# Mutations in a minibinder designed against a Lactobacillus HicB antitoxin

The starting design was an 80-residue, three-helix minibinder that lay against a largely helical surface of its target, a type II toxin-antitoxin system HicB family antitoxin from Lactobacillus. All complexes were modeled, and all binding outcomes are predictions from those models rather than measurements.

Target sequence: MIGWMVAYIIMKNYPVIAKEYDDDGHYFVVTSPNVQGMVVEGDTLDEAIEEASYDIADWFEVKGKIENAVDPSDWYLEDDEKLAYVPVNLINFYKKYGEAEEQ

Starting binder sequence: SSKILQIIIDDLIEALHKYAKSAEEFKTMGDQMAEELKKMMMEAIDPGDKKMQKKIEKDIEEVKRILNEEYEKVKKEENN

The predicted pose of the binder on its target:
Amino acid sequence: MIGWMVAYIIMKNYPVIAKEYDDDGHYFVVTSPNVQGMVVEGDTLDEAIEEASYDIADWFEVKGKIENAVDPSDWYLEDDEKLAYVPVNLINFYKKYGEAEEQ
Amino acid sequence: SSKILQIIIDDLIEALHKYAKSAEEFKTMGDQMAEELKKMMMEAIDPGDKKMQKKIEKDIEEVKRILNEEYEKVKKEENN
């Protein structure tokens, strides 16, 4: 049971708002009320989510503490917006930033 | 040092305070969590990466130290 508790702590899923655009080519923009100032885009939803995961991990690194995922049920979504979740594996970022420290 | 490790430690402590029913359980769960975290970190790196292996060992010793400091506070409060 302990292993699953630790895995839950390591695998963060952060709610974001994804908006699809078709005004100058097809693309997606991802923002989040939980990560002020984050605006990322990608040609596909998966690409935008991947870029968001790096920005969220950088936010954790700079801030030094995050709150647990905020319940997005109170978020106001426009008709062209939808809720998505960005997976952030903290071990992958621990490894990434640990290697940078060694240089 | 890495803020990511600090986030992980804070979340482990929060879980320990939420779920441990005694100081004794806080200690045993904390030790188990530190060992599980070590296992997951070691599994994520190249087995030949001795530099990262040493870093992980050092960081896990720091996790254990911090969890034990928190345990000592819980133990003192329980004995009062």

Binder helix 1 ran from target Phe60 and Leu90 toward Ile9 and Lys12. Helix 2 covered the target's N-terminal helix and reached its Ile91, while helix 3 lay along target Tyr94 to Glu102. This design served as the first running best.

## 1. Leu12Met

Relative to the running best, Leu12Met neither raised nor lowered predicted affinity. Binder Leu12 had only grazed target Val6 and Ile9. The longer methionine rested against both, but the closer fit brought no evident benefit.

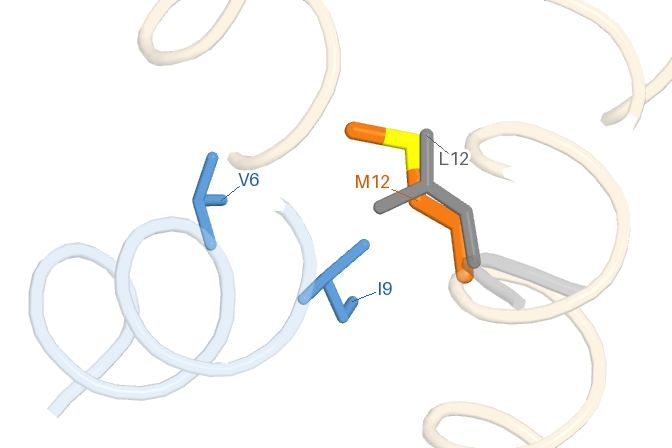
Binder Leu12Met beside target Val6 and Ile9, with the old side chain gray, the new one orange and target residues blue. Only one of the repeated predictions is pictured each time, with dashes for its possible hydrogen bonds; the description keeps to bonds found in a majority of the models.

## 2. Glu36Trp

The Glu36Trp mutant was predicted to bind about as strongly as the running best. In helix 2, glutamate had lain against target Gly3 and Val6, and tryptophan also reached Ile2. The position apparently accepted either a charge or a large ring.

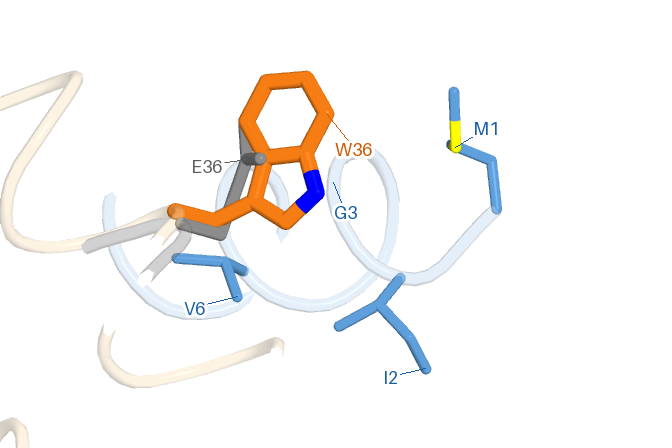
Binder Glu36Trp with target Ile2, Gly3 and Val6.

## 3. Met52Leu

Introduced into the running best, Met52Leu preserved modeled binding. This helix 3 side chain exchanged its contact with target Tyr94 for one with Lys95, suggesting that it did not need a particular partner.

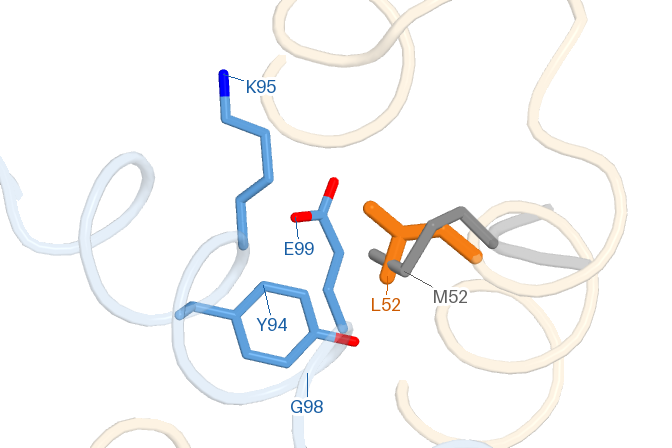
Binder Met52Leu with target Tyr94 and Lys95.

## 4. Ile8Arg and Lys55Ala

Together, Ile8Arg and Lys55Ala were predicted to be highly unfavorable for binding. Binder Ile8 had packed against target Ile10 and Leu90, while binder Lys55 had lain along target Tyr94 and Gly98 and formed a salt bridge with Glu101. The mutant could not be placed reliably on the target. A charge among hydrophobic residues, the lost salt bridge, or both may have been responsible.

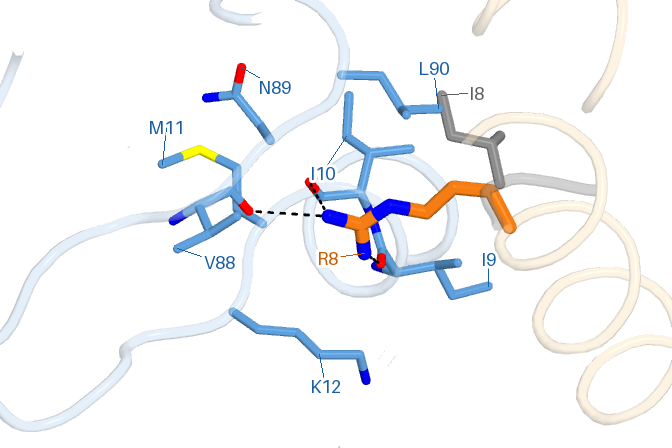
Binder Ile8Arg with target Ile10, Lys12 and Leu90.

## 5. Met40Leu and Asp49Asn

In silico, Met40Leu with Asp49Asn raised affinity, and this mutant became the running best. In helix 2, Met40 had touched target Val6, Ala7 and Ile91, whereas leucine kept only Ile91. Binder loop residue Asp49 had sat near the like-charged target Glu99, which the neutral asparagine merely brushed. Relief of that repulsion was a plausible explanation, although neither mutation was tested alone.

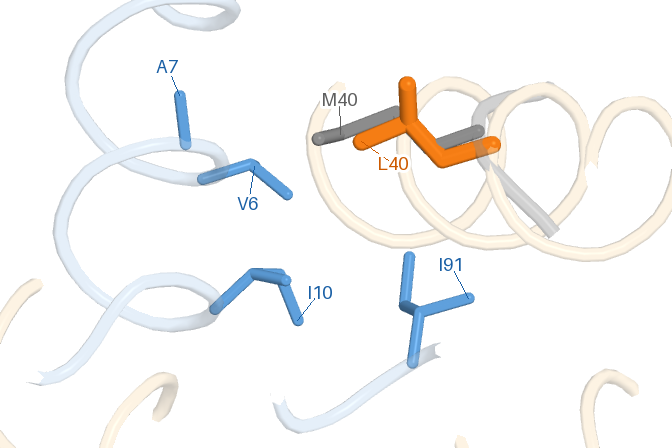
Binder Met40Leu with target Val6, Ala7 and Ile91.

## 6. Gln32Glu

For predicted binding, Gln32Glu was inconsequential. Glutamine and glutamate, similar in shape, both rested on target Ile2 from helix 2, and the new charge found no partner on the target.

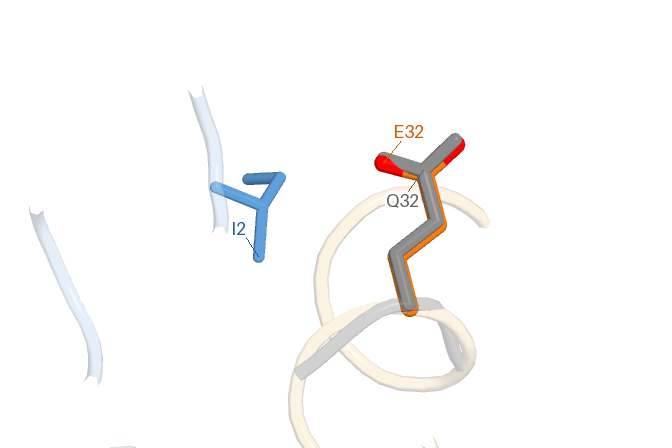
Binder Gln32Glu with target Ile2.

## 7. Gln32Glu and Lys58Glu

With Gln32Glu and Lys58Glu combined, computed affinity stayed level with the running best. Binder residue 32 again kept its contact with target Ile2. Residue 58, in helix 3, had no lasting target contact with either charge, which probably explained why the reversal was tolerated.

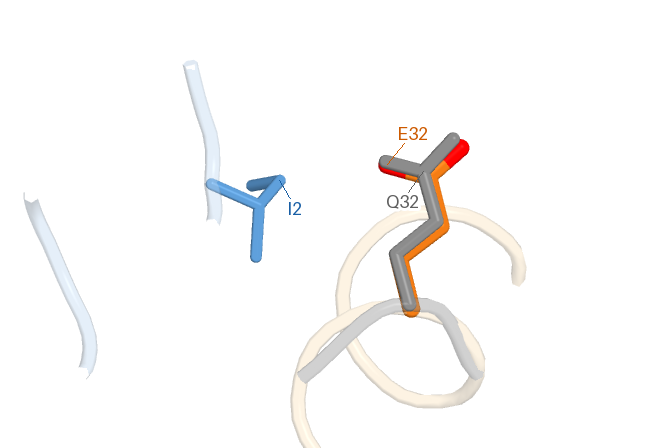
Binder Gln32Glu, from the double mutant, with target Ile2.

## 8. Ile8Tyr

The Ile8Tyr mutant was predicted to bind far more weakly than the running best. Tyrosine retained isoleucine's contacts with target Ile10 and Leu90, reached Lys12 and hydrogen-bonded to the Val88 backbone. However, binder Ile4 moved from target Tyr94 and Tyr97 toward Phe60 and Phe93, and binder Ile7 left target Lys65. The ring may have been too bulky for helix 1 to seat properly.

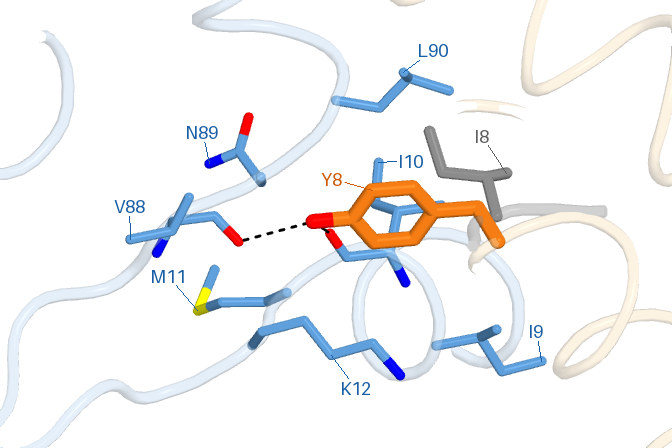
Binder Ile8Tyr with target Ile10, Lys12, Val88 and Leu90, the old binder superimposed on the new pose.

## 9. Leu40Tyr

Built into the running best, Leu40Tyr left modeled binding essentially unchanged. Tyrosine kept leucine's contact with target Ile91 and added Val6 and Ile10. Covering more of this hydrophobic patch apparently offered no advantage.

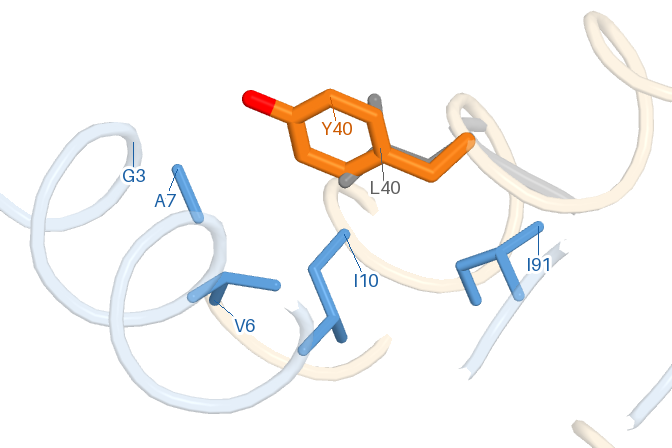
Binder Leu40Tyr with target Val6, Ile10 and Ile91.

## 10. Lys3Gly

Lys3Gly was favorable for predicted binding and was carried forward. At the start of helix 1, lysine had lain against target Glu61 and Gly64; glycine instead made a backbone hydrogen bond to Glu61. Binder Ile4 shifted from target Tyr94 and Tyr97 onto Phe60, Glu61 and Phe93, and binder Leu40 lost target Ile91. Removing the side chain may have let the helix end settle closer. A similar Ile4 shift had accompanied Ile8Tyr, so that movement alone did not explain the gain.

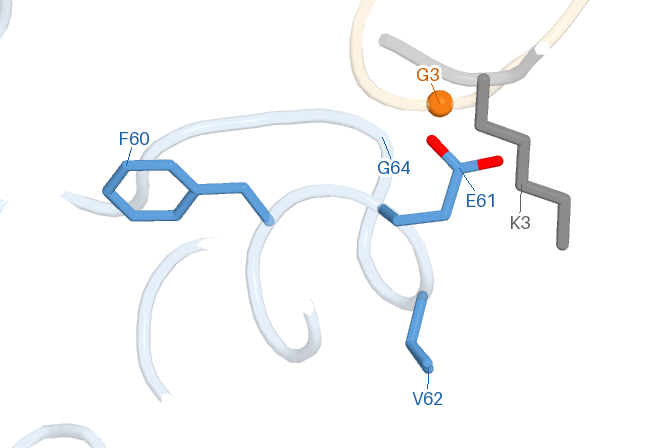
Binder Lys3Gly with target Phe60, Glu61 and Gly64.

## 11. Leu12Met

In silico, Leu12Met did not alter the affinity of the new running best. As before, methionine turned a glancing contact with target Val6 and Ile9 into fuller packing, which this site did not seem to reward.

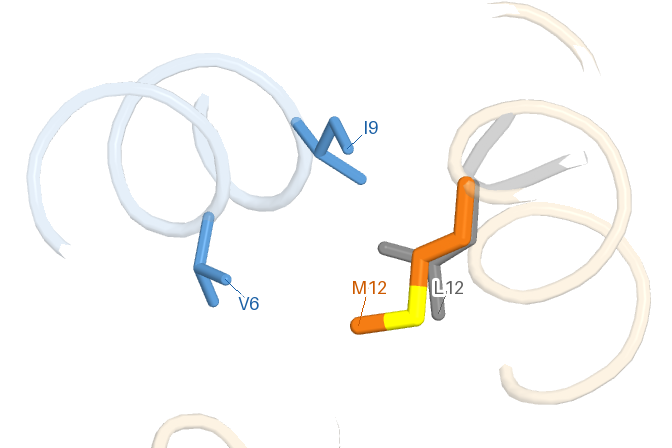
Binder Leu12Met, in the Gly3 background, with target Val6 and Ile9.

## 12. Asp11Gln

Asp11Gln made little difference to predicted binding. Glutamine stayed against target Ile9 and replaced aspartate's salt bridge to Lys12 with a hydrogen bond and packing. Among other shifts, binder Ile4 regained target Tyr94 and Tyr97, and binder Leu40 regained target Ile91. A neutral polar partner thus appeared sufficient for target Lys12.

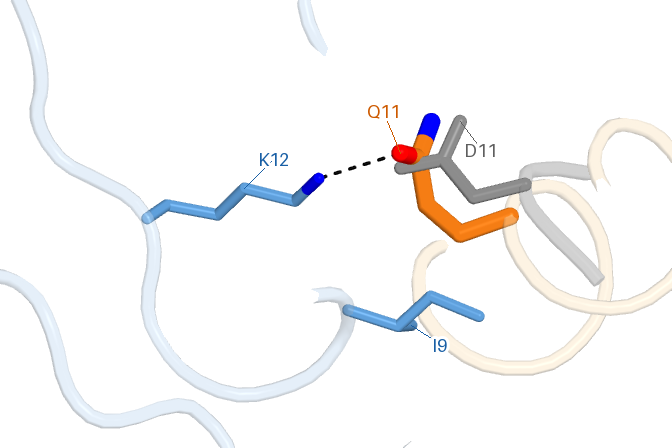
Binder Asp11Gln with target Ile9 and Lys12.

## 13. Ile7His and Ile56Trp

Relative to the running best, Ile7His with Ile56Trp lowered computed affinity sharply. Binder Ile7 had nestled against target Phe60 and the Gly64 to Ile66 loop; the more polar histidine kept only Ile66 and turned toward Lys12. Binder residue 56 touched target Tyr94 before and after. Poorer hydrophobic packing at position 7 or crowding by tryptophan could each have contributed.

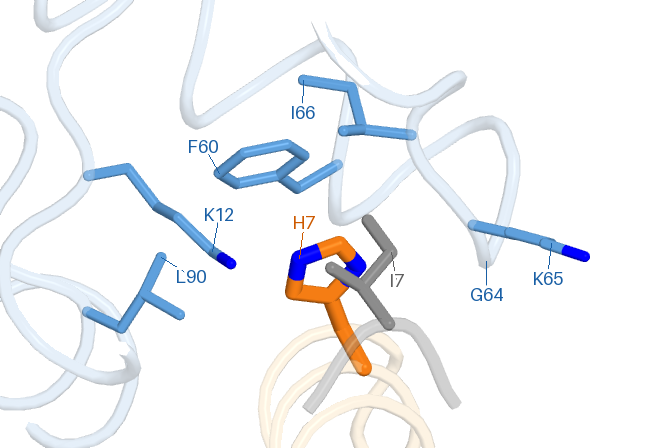
Binder Ile7His with target Lys12, Phe60, Gly64, Lys65 and Ile66.

## 14. Ile45Thr

The Ile45Thr mutant was expected to bind about as well as the running best. In the binder loop after helix 2, isoleucine had leaned on target Tyr94. Threonine hydrogen-bonded to that residue's backbone instead, apparently an even trade.

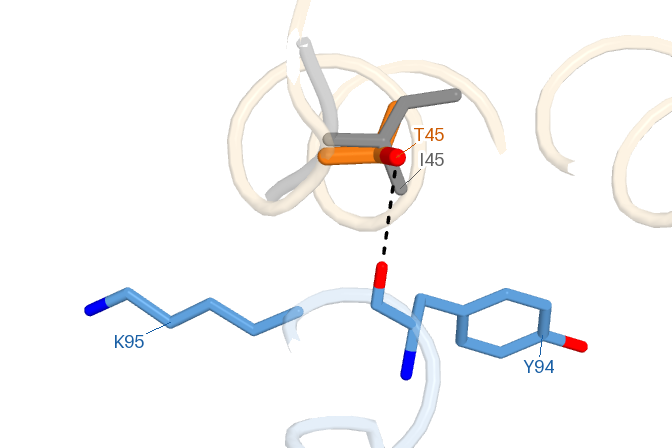
Binder Ile45Thr with target Tyr94 and Lys95.

## 15. Asp11Ser and Met41Phe

Introduced together, Asp11Ser and Met41Phe loosened modeled binding. The short serine lost the salt bridge to target Lys12 and only skimmed Ile9 and Ile66. Phenylalanine, in helix 2, kept methionine's contacts with target Ile91 and Tyr94, while binder Ile4 lost target Phe60 and Leu90 but regained Tyr94 and Tyr97. Unlike glutamine, serine offered Lys12 no replacement bond, though the rigid ring at position 41 could also have been responsible.

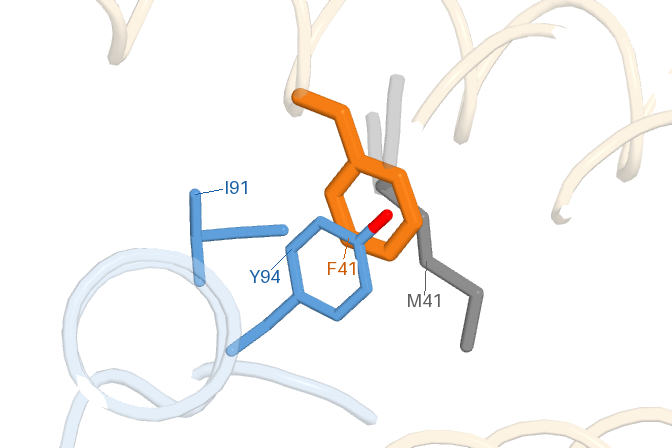
Binder Met41Phe with target Ile91 and Tyr94.

## 16. Ile4His and Ala15Ile

The combination of Ile4His and Ala15Ile was strongly unfavorable for predicted binding. Histidine kept the backbone hydrogen bond to target Glu61 and added hydrogen bonds to Glu61 and Tyr94, but gave up isoleucine's packing on Phe60 and Leu90. Binder Ile15 pressed against target Ile9, which alanine had scarcely reached. The polar bonds may not have repaid the lost hydrophobic contact, although strain from Ile15 was not excluded.

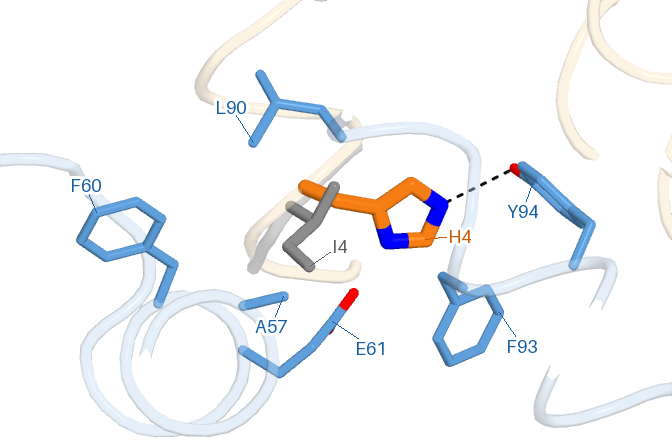
Binder Ile4His with target Phe60, Glu61, Leu90 and Tyr94.

## 17. Gln32Glu

In silico, Gln32Glu raised affinity in the Gly3 background, and this mutant became the running best. Binder residue 32 still touched only target Ile2. Binder Ile4 exchanged target Phe93 for Tyr94 and Tyr97, and binder Leu40 regained target Ile91, but similar shifts had accompanied the neutral Asp11Gln. The contacts therefore did not explain why this previously neutral mutation now helped.

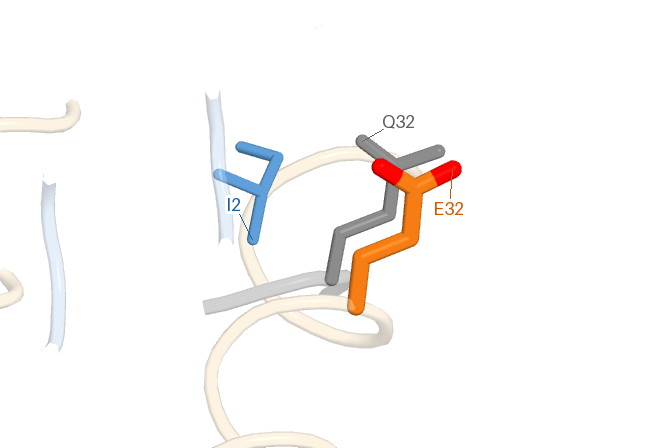
Binder Gln32Glu, in the Gly3 background, with target Ile2.

## 18. Met41Val

For predicted binding, Met41Val was very harmful. Valine still touched target Ile91 and Tyr94, but helix 3 lost contacts: binder Ile56 and Asp59 no longer packed on target Tyr94, and binder Met52 left target Glu99. The long, flexible methionine may have supported the packing around that tyrosine in a way the short, branched valine could not.

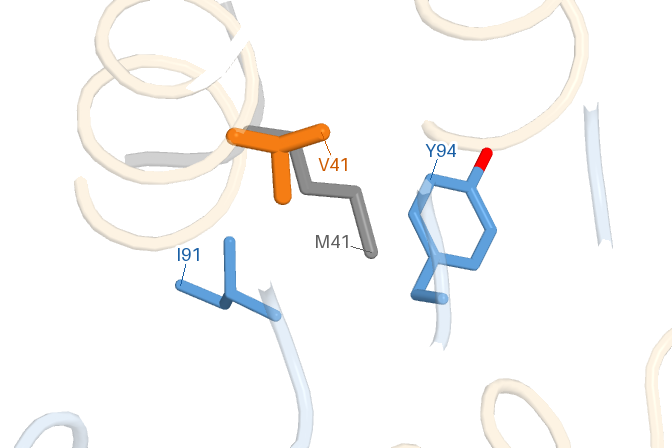
Binder Met41Val with target Ile91 and Tyr94.

## 19. Ile4Phe and Ile56Val

With Ile4Phe and Ile56Val, predicted affinity fell far below that of the running best. Phenylalanine kept isoleucine's packing partners and added target Ala57 and Phe93, but the backbone hydrogen bond to target Glu61 disappeared. The smaller binder Val56 still touched target Tyr94. The ring may have displaced the start of helix 1, or valine may have supported the tyrosine less well.

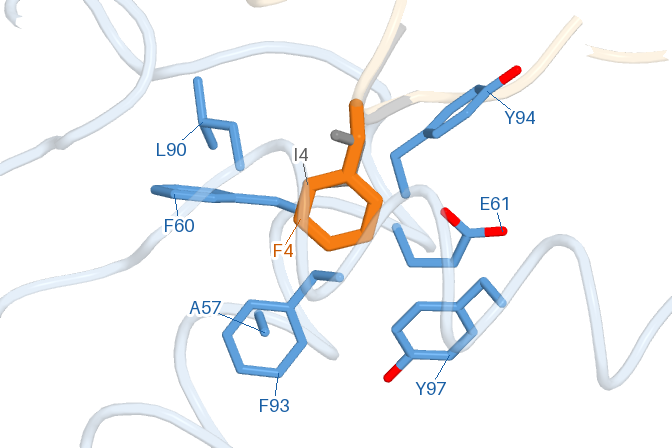
Binder Ile4Phe with target Ala57, Phe60, Glu61 and Phe93.

## Final design and the target's preferences

The best design was mutant 17, carrying Lys3Gly, Gln32Glu, Met40Leu and Asp49Asn. Its interface was modeled with confidence, and its predicted binding was far better than that of the starting design.

Final binder sequence: SSGILQIIIDDLIEALHKYAKSAEEFKTMGDEMAEELKKLMMEAIDPGNKKMQKKIEKDIEEVKRILNEEYEKVKKEENN

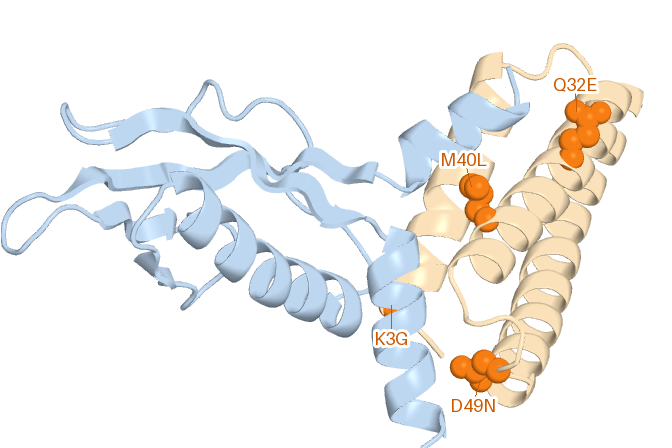
The final complex, with the target pale blue, the binder pale orange and side chains that differ from the start as orange spheres.

The predictions favored isoleucine at binder positions 4, 7 and 8, facing the hydrophobic surface around target Phe60, Ile66 and Leu90, with Gly3 and Ile4 making backbone hydrogen bonds to target Glu61. Around target Tyr94, they favored keeping binder Met41, Lys55 and Ile56. Opposite target Lys12, either aspartate or glutamine served at binder position 11. A neutral residue at binder position 49, near target Glu99, was favored only as tested alongside Leu40, and Glu32 helped only once Gly3 was present. Binder positions 12, 36, 40, 45, 52 and 58 tolerated the substitutions tried.

The predictions argued against charged or aromatic replacements for the helix 1 isoleucines and against valine at position 41. Only Ile8Tyr and Met41Val isolated such losses; the other warnings came from paired mutations. Extra contacts from larger side chains did not by themselves improve predicted binding.